Scientist: The target is the Gnk2-homologous domain of At4g11521, a putative cysteine-rich receptor-like protein kinase from Arabidopsis thaliana.

Its sequence: QTCFNGYFKPNGTYDLNRRRILSSLASKVTAHNGFYSSTIGQNPNQMFIISMCIPGTKPERCSDCIKGSTDGLLRSCPNQTVGYVWPDCCMVRYSNISF

The starting 69-residue minibinder: SMTLSEVLRRIDEMKEAALRRGGLTEQQIQEVGLEMVTLVLRNFRGPESDINKLLAAIFRAVRRLRAAR

The predicted pose of the binder on its target:
């Protein structure tokens, strides 16, 4: 997992937006056939999320991979504005920078 | 927009360029993978089945780059 760029205020609006989407990400990815991309919040607390599972991954395994990834990001990236991880069967990235 | 074949070719070209460069860290490999995802998001408009083929190709490319470390 990788954390970088600037820092956000713990429990500030960006952190709340991040925690909100990360907590629901597994269900959003599985509901969107294994690929989910969205923009959350408004300037200056806007963030961008991308997450996916390898096509063909069973929904339960996809959900487990994303939940493990989001838990890992919250531990490893406690206050960085960009975080991402790419395990073998899924990926998760949140960022304050648009693609 | 690019066709499925054009995006697949670009993904393969990006993978081969990264292999020729060599010596990539895990972070650099993941950045290459993110560039491939960005390519798809910006340039491909097509059915979900074709998007799935592109995503599978990206995951295979990242796995190949990790194996070359």
């Amino acid at each position: 997992q990788t954390c970088f760029n600037g820092y956000f205020k713990p429990n500030g609006t960006y952190d709340l937006n991040r925690r909100r989407i990360l907590s629901s990400l597994a269900s959003k990815v599985t509901a969107h056939n294994g690929f989910y991309s969205s923009t959350i919040g408004q300037n200056p607390n806007q963030m961008f999320i991308i997450s996916m599972c390898i096509p063909g991954t069973k929904p339960e395994r996809c959900s487990d991979c994303i939940k493990g990834s989001t838990d890992g990001l919250l531990r490893s990236c406690p206050n960085q504005t960009v975080g991402y991880v790419w395990p073998d069967c899924c990926m998760v990235r949140y960022s304050n920078i648009s693609f | 927009s690019m066709t499925l074949s054009e995006v697949l070719r670009r993904i393969d070209e990006m993978k081969e360029a990264a292999l020729r460069r060599g010596g990539l860290t895990e972070q650099q490999i993941q950045e290459v993978g993110l560039e491939m995802v960005t390519l798809v998001l910006r340039n491909f408009r097509g059915p979900e089945s074709d998007i799935n083929k592109l995503l599978a190709a990206i995951f295979r490319a990242v796995r190949r780059l990790r194996a070359a470390r």

Where is the site?

Colleague: It spans target strands bearing F35, I50, M52, Y84 and R93, and loops bearing N33, P55, W86, D88 and F99. The binder's second and third helices face it. Every structure and outcome here is a model's prediction, with nothing measured in a lab.

Scientist: Each design mutates the reference, the best binder so far. What does T38N do? Binder T38, in helix 2, grazes target F99.

Colleague: It is predicted to impair binding. N38 rests against F99, but binder R42 loses its hydrogen bond to the F99 backbone, possibly a poor trade.

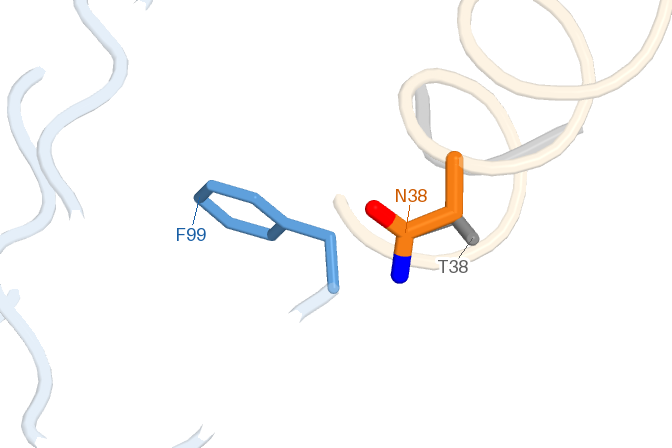
T38N beside target F99, with the old side chain gray, the new one orange and target residues blue. In every panel, a dashed line is a polar contact in that particular model; the text goes by what most predictions agree on, which may be fewer bonds.

Scientist: What about Q27N, E31R and F59Y together? Q27 touches target T2, E31 brushes Y84, and F59, in helix 3, nestles among M52, C53, I54, W86, C89 and C90.

Colleague: Predicted affinity falls sharply. N27 hydrogen-bonds to T2, R31 skims F4 and Y84, and Y59 keeps its neighbors while bonding to the M52 and M91 backbone. Burying a hydroxyl may be costly, but the mutations can't be judged separately.

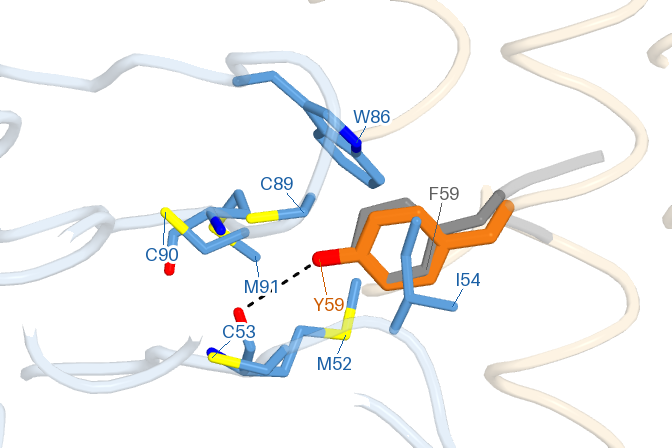
F59Y among target M52, C53, I54, W86, C89, C90 and M91.

Scientist: And Q30K, E31K and G33I, in helix 2? Q30 lies against target Y84 and W86, E31 brushes Y84, and G33 grazes W86.

Colleague: That is a much poorer predicted binder, with no reliable placement on the target. Added positive charge or crowding near W86 could be responsible.

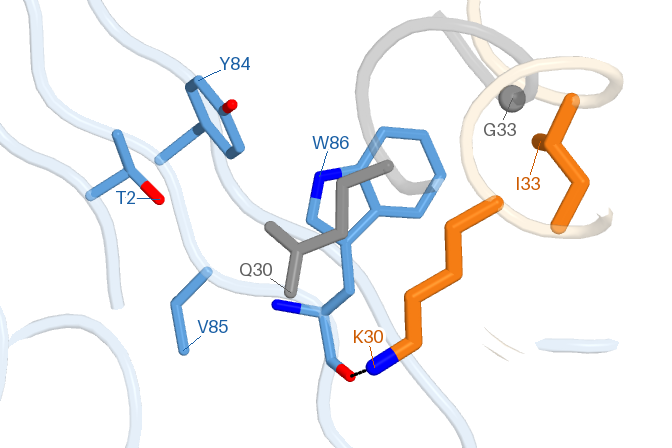
Q30K and G33I near target T2, Y84, V85 and W86.

Scientist: Suppose we combine Q27T, F59I and V62I. Q27 meets target T2, F59 fills its pocket beside M52, and V62 touches W86.

Colleague: The design underperforms badly in silico, and its pose is uncertain. Isoleucine may not fill the space of the F59 ring, though the other mutations could contribute.

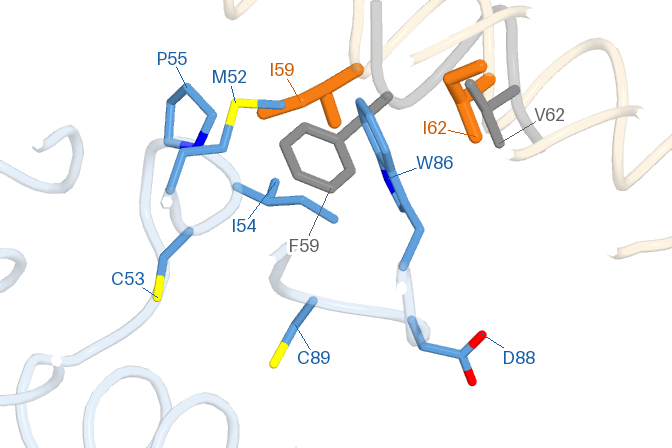
F59I and V62I near target M52, I54, W86 and C89.

Scientist: How does N52Q fare? Binder N52, in helix 3, leans on target P55.

Colleague: Predicted affinity rises, making this the reference. Q52 keeps P55 and adds a hydrogen bond to the backbone of target N33. The extra methylene probably brings its amide within reach.

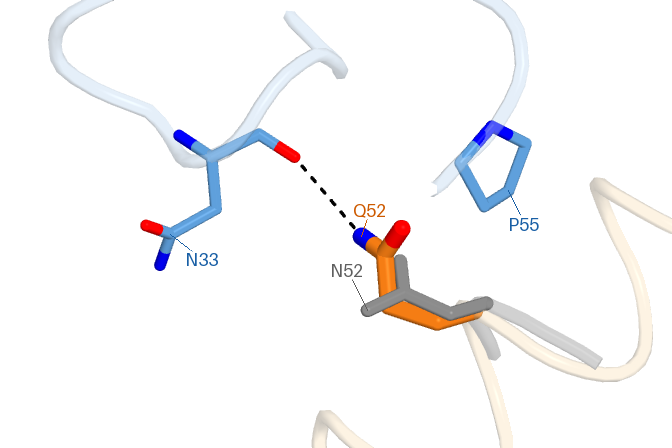
N52Q with target N33 and P55.

Scientist: Then take R42D, V62Y and R63K. R42 bonds to the target's F99 backbone, V62 touches W86, and R63 lightly contacts I54 and D88.

Colleague: They are predicted to impair binding. Y62 hydrogen-bonds to Y84, but D42 and K63 have no stable partners. The pose shifts, gaining contacts with F4 and F35 while binder E31, L34 and V37 lose theirs with Y84, R93 and M52, respectively. The bulky tyrosine may displace the helices.

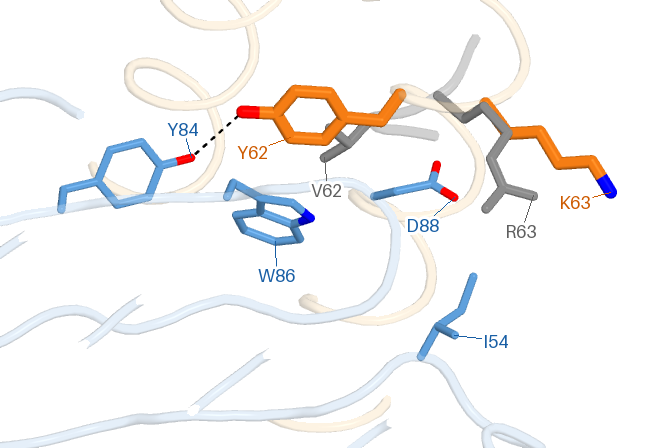
V62Y and R63K near target I54, Y84, W86 and D88.

Scientist: What of T25S, in a binder loop with no lasting target contact?

Colleague: Predicted affinity is essentially unchanged. S25 also stays clear of the target. Elsewhere, binder E48 gains contact with N33 and E31 loses its bond to Y84, with little net effect.

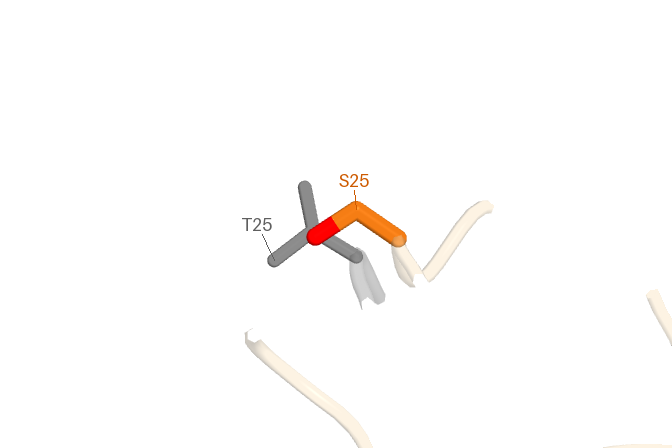
T25S, with no target residue close enough to draw.

Scientist: And E35R? Binder E35, in helix 2, has no stable partner on the target.

Colleague: It performs about the same in silico. R35 finds no partner either, which probably explains why reversing the charge is tolerated.

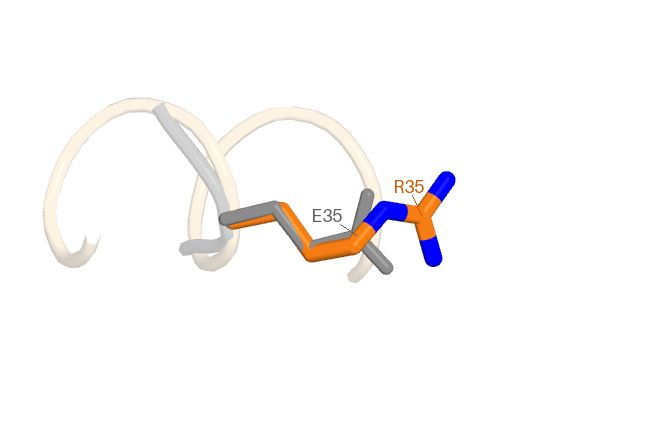
E35R, with no target residue near enough to show.

Scientist: What happens with R66G? R66, late in helix 3, lies against target W86 and hydrogen-bonds to its backbone.

Colleague: Predicted affinity drops steeply. Glycine loses both interactions and may also loosen the helix end.

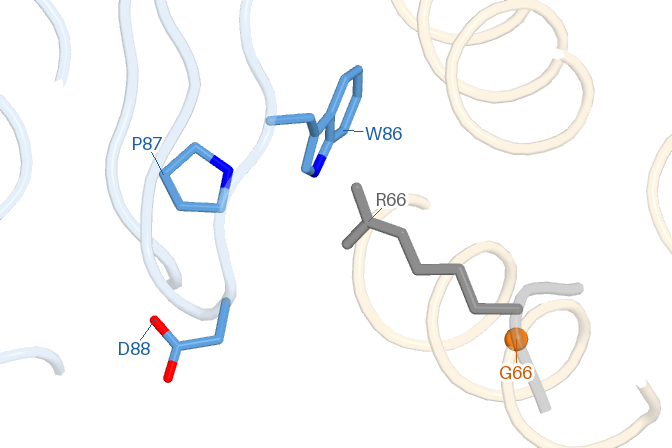
R66G beside target W86, P87 and D88.

Scientist: How about Q27E alone, where the glutamine touches target T2?

Colleague: It is a comparable predicted binder, so the reference stays. E27 only skims T2 and Y84, suggesting this edge contact contributes little.

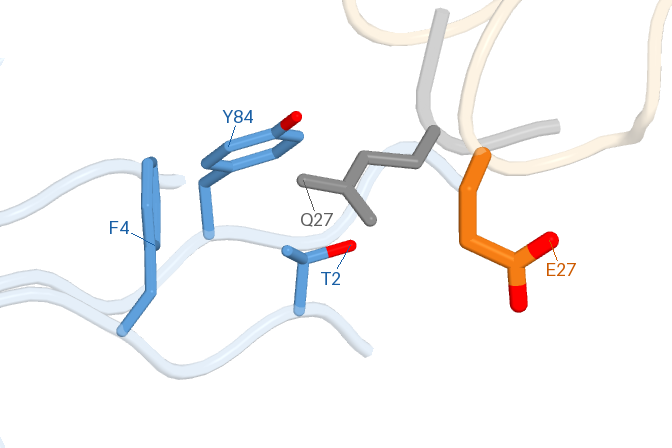
Q27E near target T2, F4 and Y84.

Scientist: Consider E48A, K53R and L55Y in helix 3. E48 grazes target N33, K53 has no steady partner, and L55 sits against F35, M52 and P55.

Colleague: The combination underperforms in silico. A48 and R53 make no lasting contact, and Y55 keeps F35 and M52 but loses P55. Tyrosine may fit that hollow awkwardly, though it isn't tested alone.

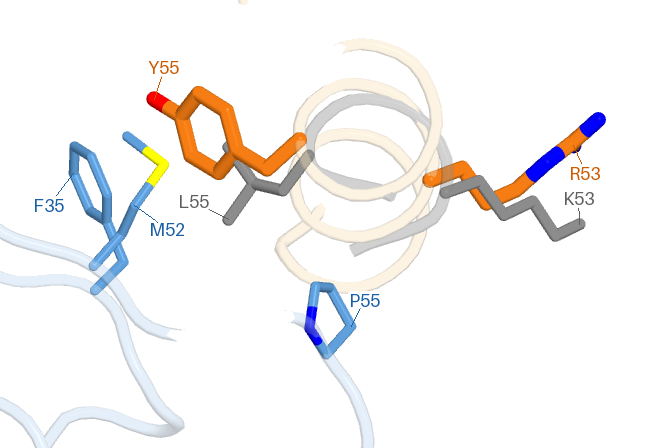
L55Y and K53R near target F35, M52 and P55.

Scientist: And A17E, I51T and L55I? A17, in helix 1, and I51, in helix 3, lack steady target contacts, while L55 meets F35, M52 and P55.

Colleague: This is a better predicted binder and becomes the reference, keeping all three mutations. E17 and T51 stay off the target, and I55 has leucine's partners. Its shape may fit better, but this design alone can't assign credit.

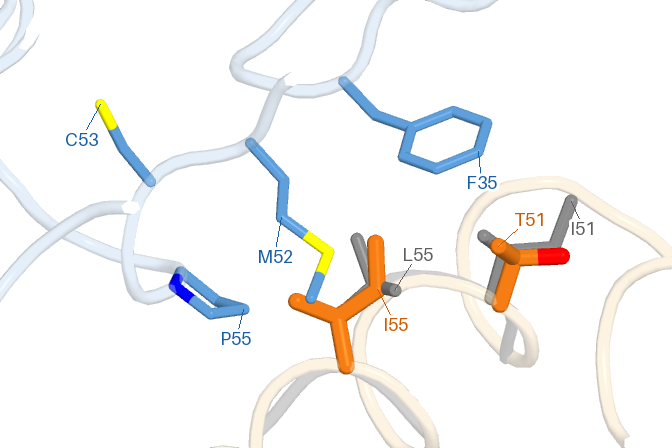
L55I and I51T near target F35, M52, C53 and P55.

Scientist: What do Q27N, L41A and I58S do? Q27 touches target T2, L41 lies against I50 and F99, and I58 rests on W86.

Colleague: They are predicted to impair binding severely. All three replacements merely skim the target. Shortening the side chains at 41 and 58 plausibly leaves gaps over its hydrophobic surface.

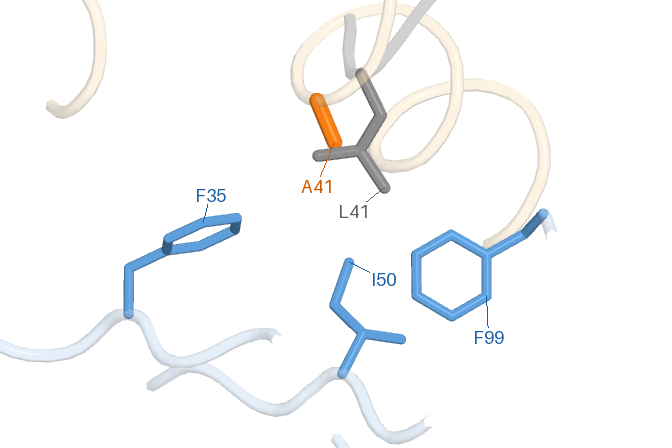
L41A near target F35, I50 and F99.

Scientist: What about F59L alone, in the pocket lined by target M52, C53, I54, W86, C89 and C90?

Colleague: Predicted affinity falls a long way, and no dependable pose emerges. Leucine is hydrophobic too, so the pocket seems to need a flat ring. Since the tyrosine and isoleucine designs also do badly, phenylalanine's size and lack of polarity may both matter.

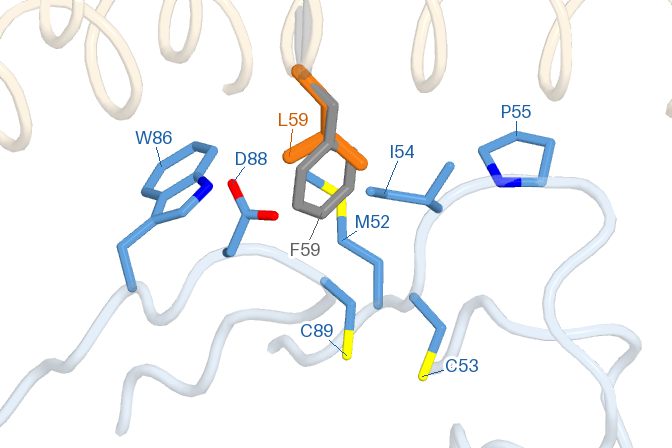
F59L laid onto the reference pose, near target M52, I54, W86 and C89.

Scientist: Take G33A, E48I and R63E. Binder G33 grazes W86, E48 hydrogen-bonds to target N33, and R63 forms a salt bridge with D88.

Colleague: The result is a far poorer predicted binder. A33 settles against W86 and binder R66 picks up a salt bridge to D88, but I48 and E63 lose their partners. The missing polar contacts, and an acid near D88, probably outweigh those gains.

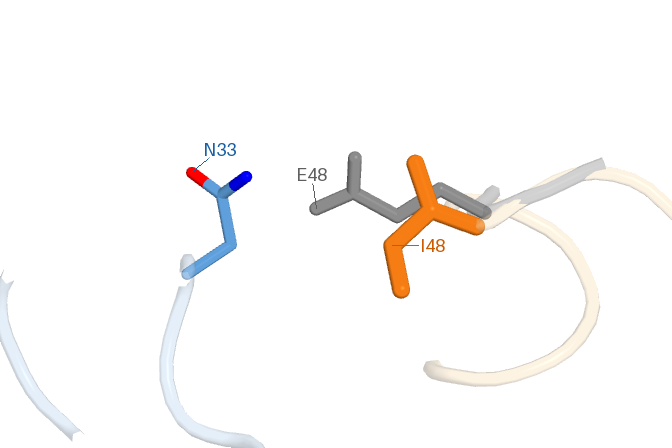
E48I beside target N33.

Scientist: And I55L, restoring leucine where isoleucine touches target F35, M52 and P55?

Colleague: It underperforms in silico. With E17 and T51 retained, this isolates a preference for isoleucine. The partners are identical, so contacts don't explain it, though branching nearer the backbone may give a snugger fit.

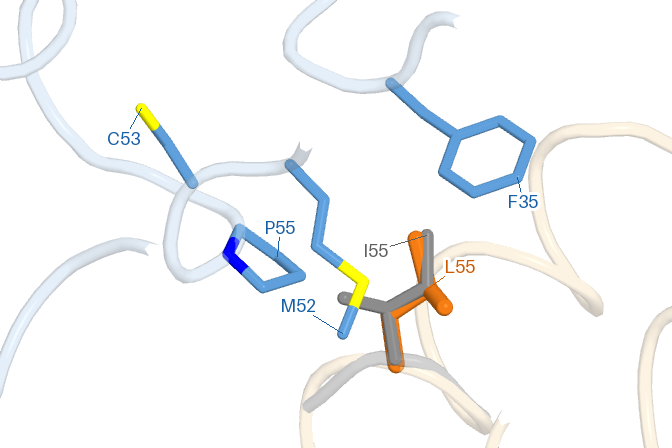
I55L among target F35, M52, C53 and P55.

Scientist: What does L41K do? L41, in helix 2, lies against target I50 and F99.

Colleague: It is predicted to improve binding and becomes the reference. K41 gives up I50 but stays against F99 and hydrogen-bonds to its backbone, while binder T38 gains a bond to R93. Lysine's long stem and amine likely offer both packing and polar reach, which alanine lacks.

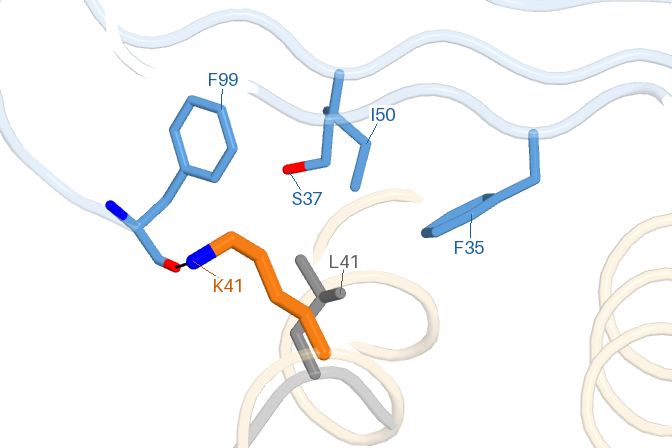
L41K near target F35, S37, I50 and F99.

Scientist: Which design is best overall?

Colleague: That one, carrying A17E, L41K, I51T, N52Q and L55I. It is a far better predicted binder than the start, with a confidently modelled interface.

Its sequence: SMTLSEVLRRIDEMKEEALRRGGLTEQQIQEVGLEMVTLVKRNFRGPESDTQKLIAAIFRAVRRLRAAR

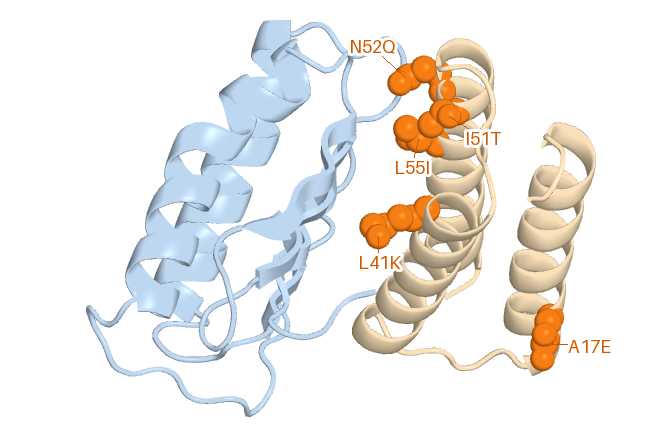
The final complex, with the target pale blue, the binder pale orange and side chains that differ from the start as orange spheres.

Scientist: So what does this target want from a binder?

Colleague: The predictions favor a hydrophobic center, with phenylalanine at binder position 59 in the pocket between target M52 and W86, and isoleucine at 55 against F35, M52 and P55. Binder L34, V37, I58 and V62 surround target W86, though none is tested alone.

Around that center, they favor long polar side chains that reach the target's backbone: K41 to F99, Q52 to N33 and R66 to W86. Binder E48 near N33 and R63 near D88 also look worth keeping, on evidence from combined mutations.

Binder positions 25, 27 and 35 tolerate the single substitutions tried. The predictions argue against replacing F59, stripping the side chain from R66 or putting asparagine at 38. Less certainly, they disfavor tyrosine at 55 or 62, small residues at 41 and 58, and an acid facing target D88.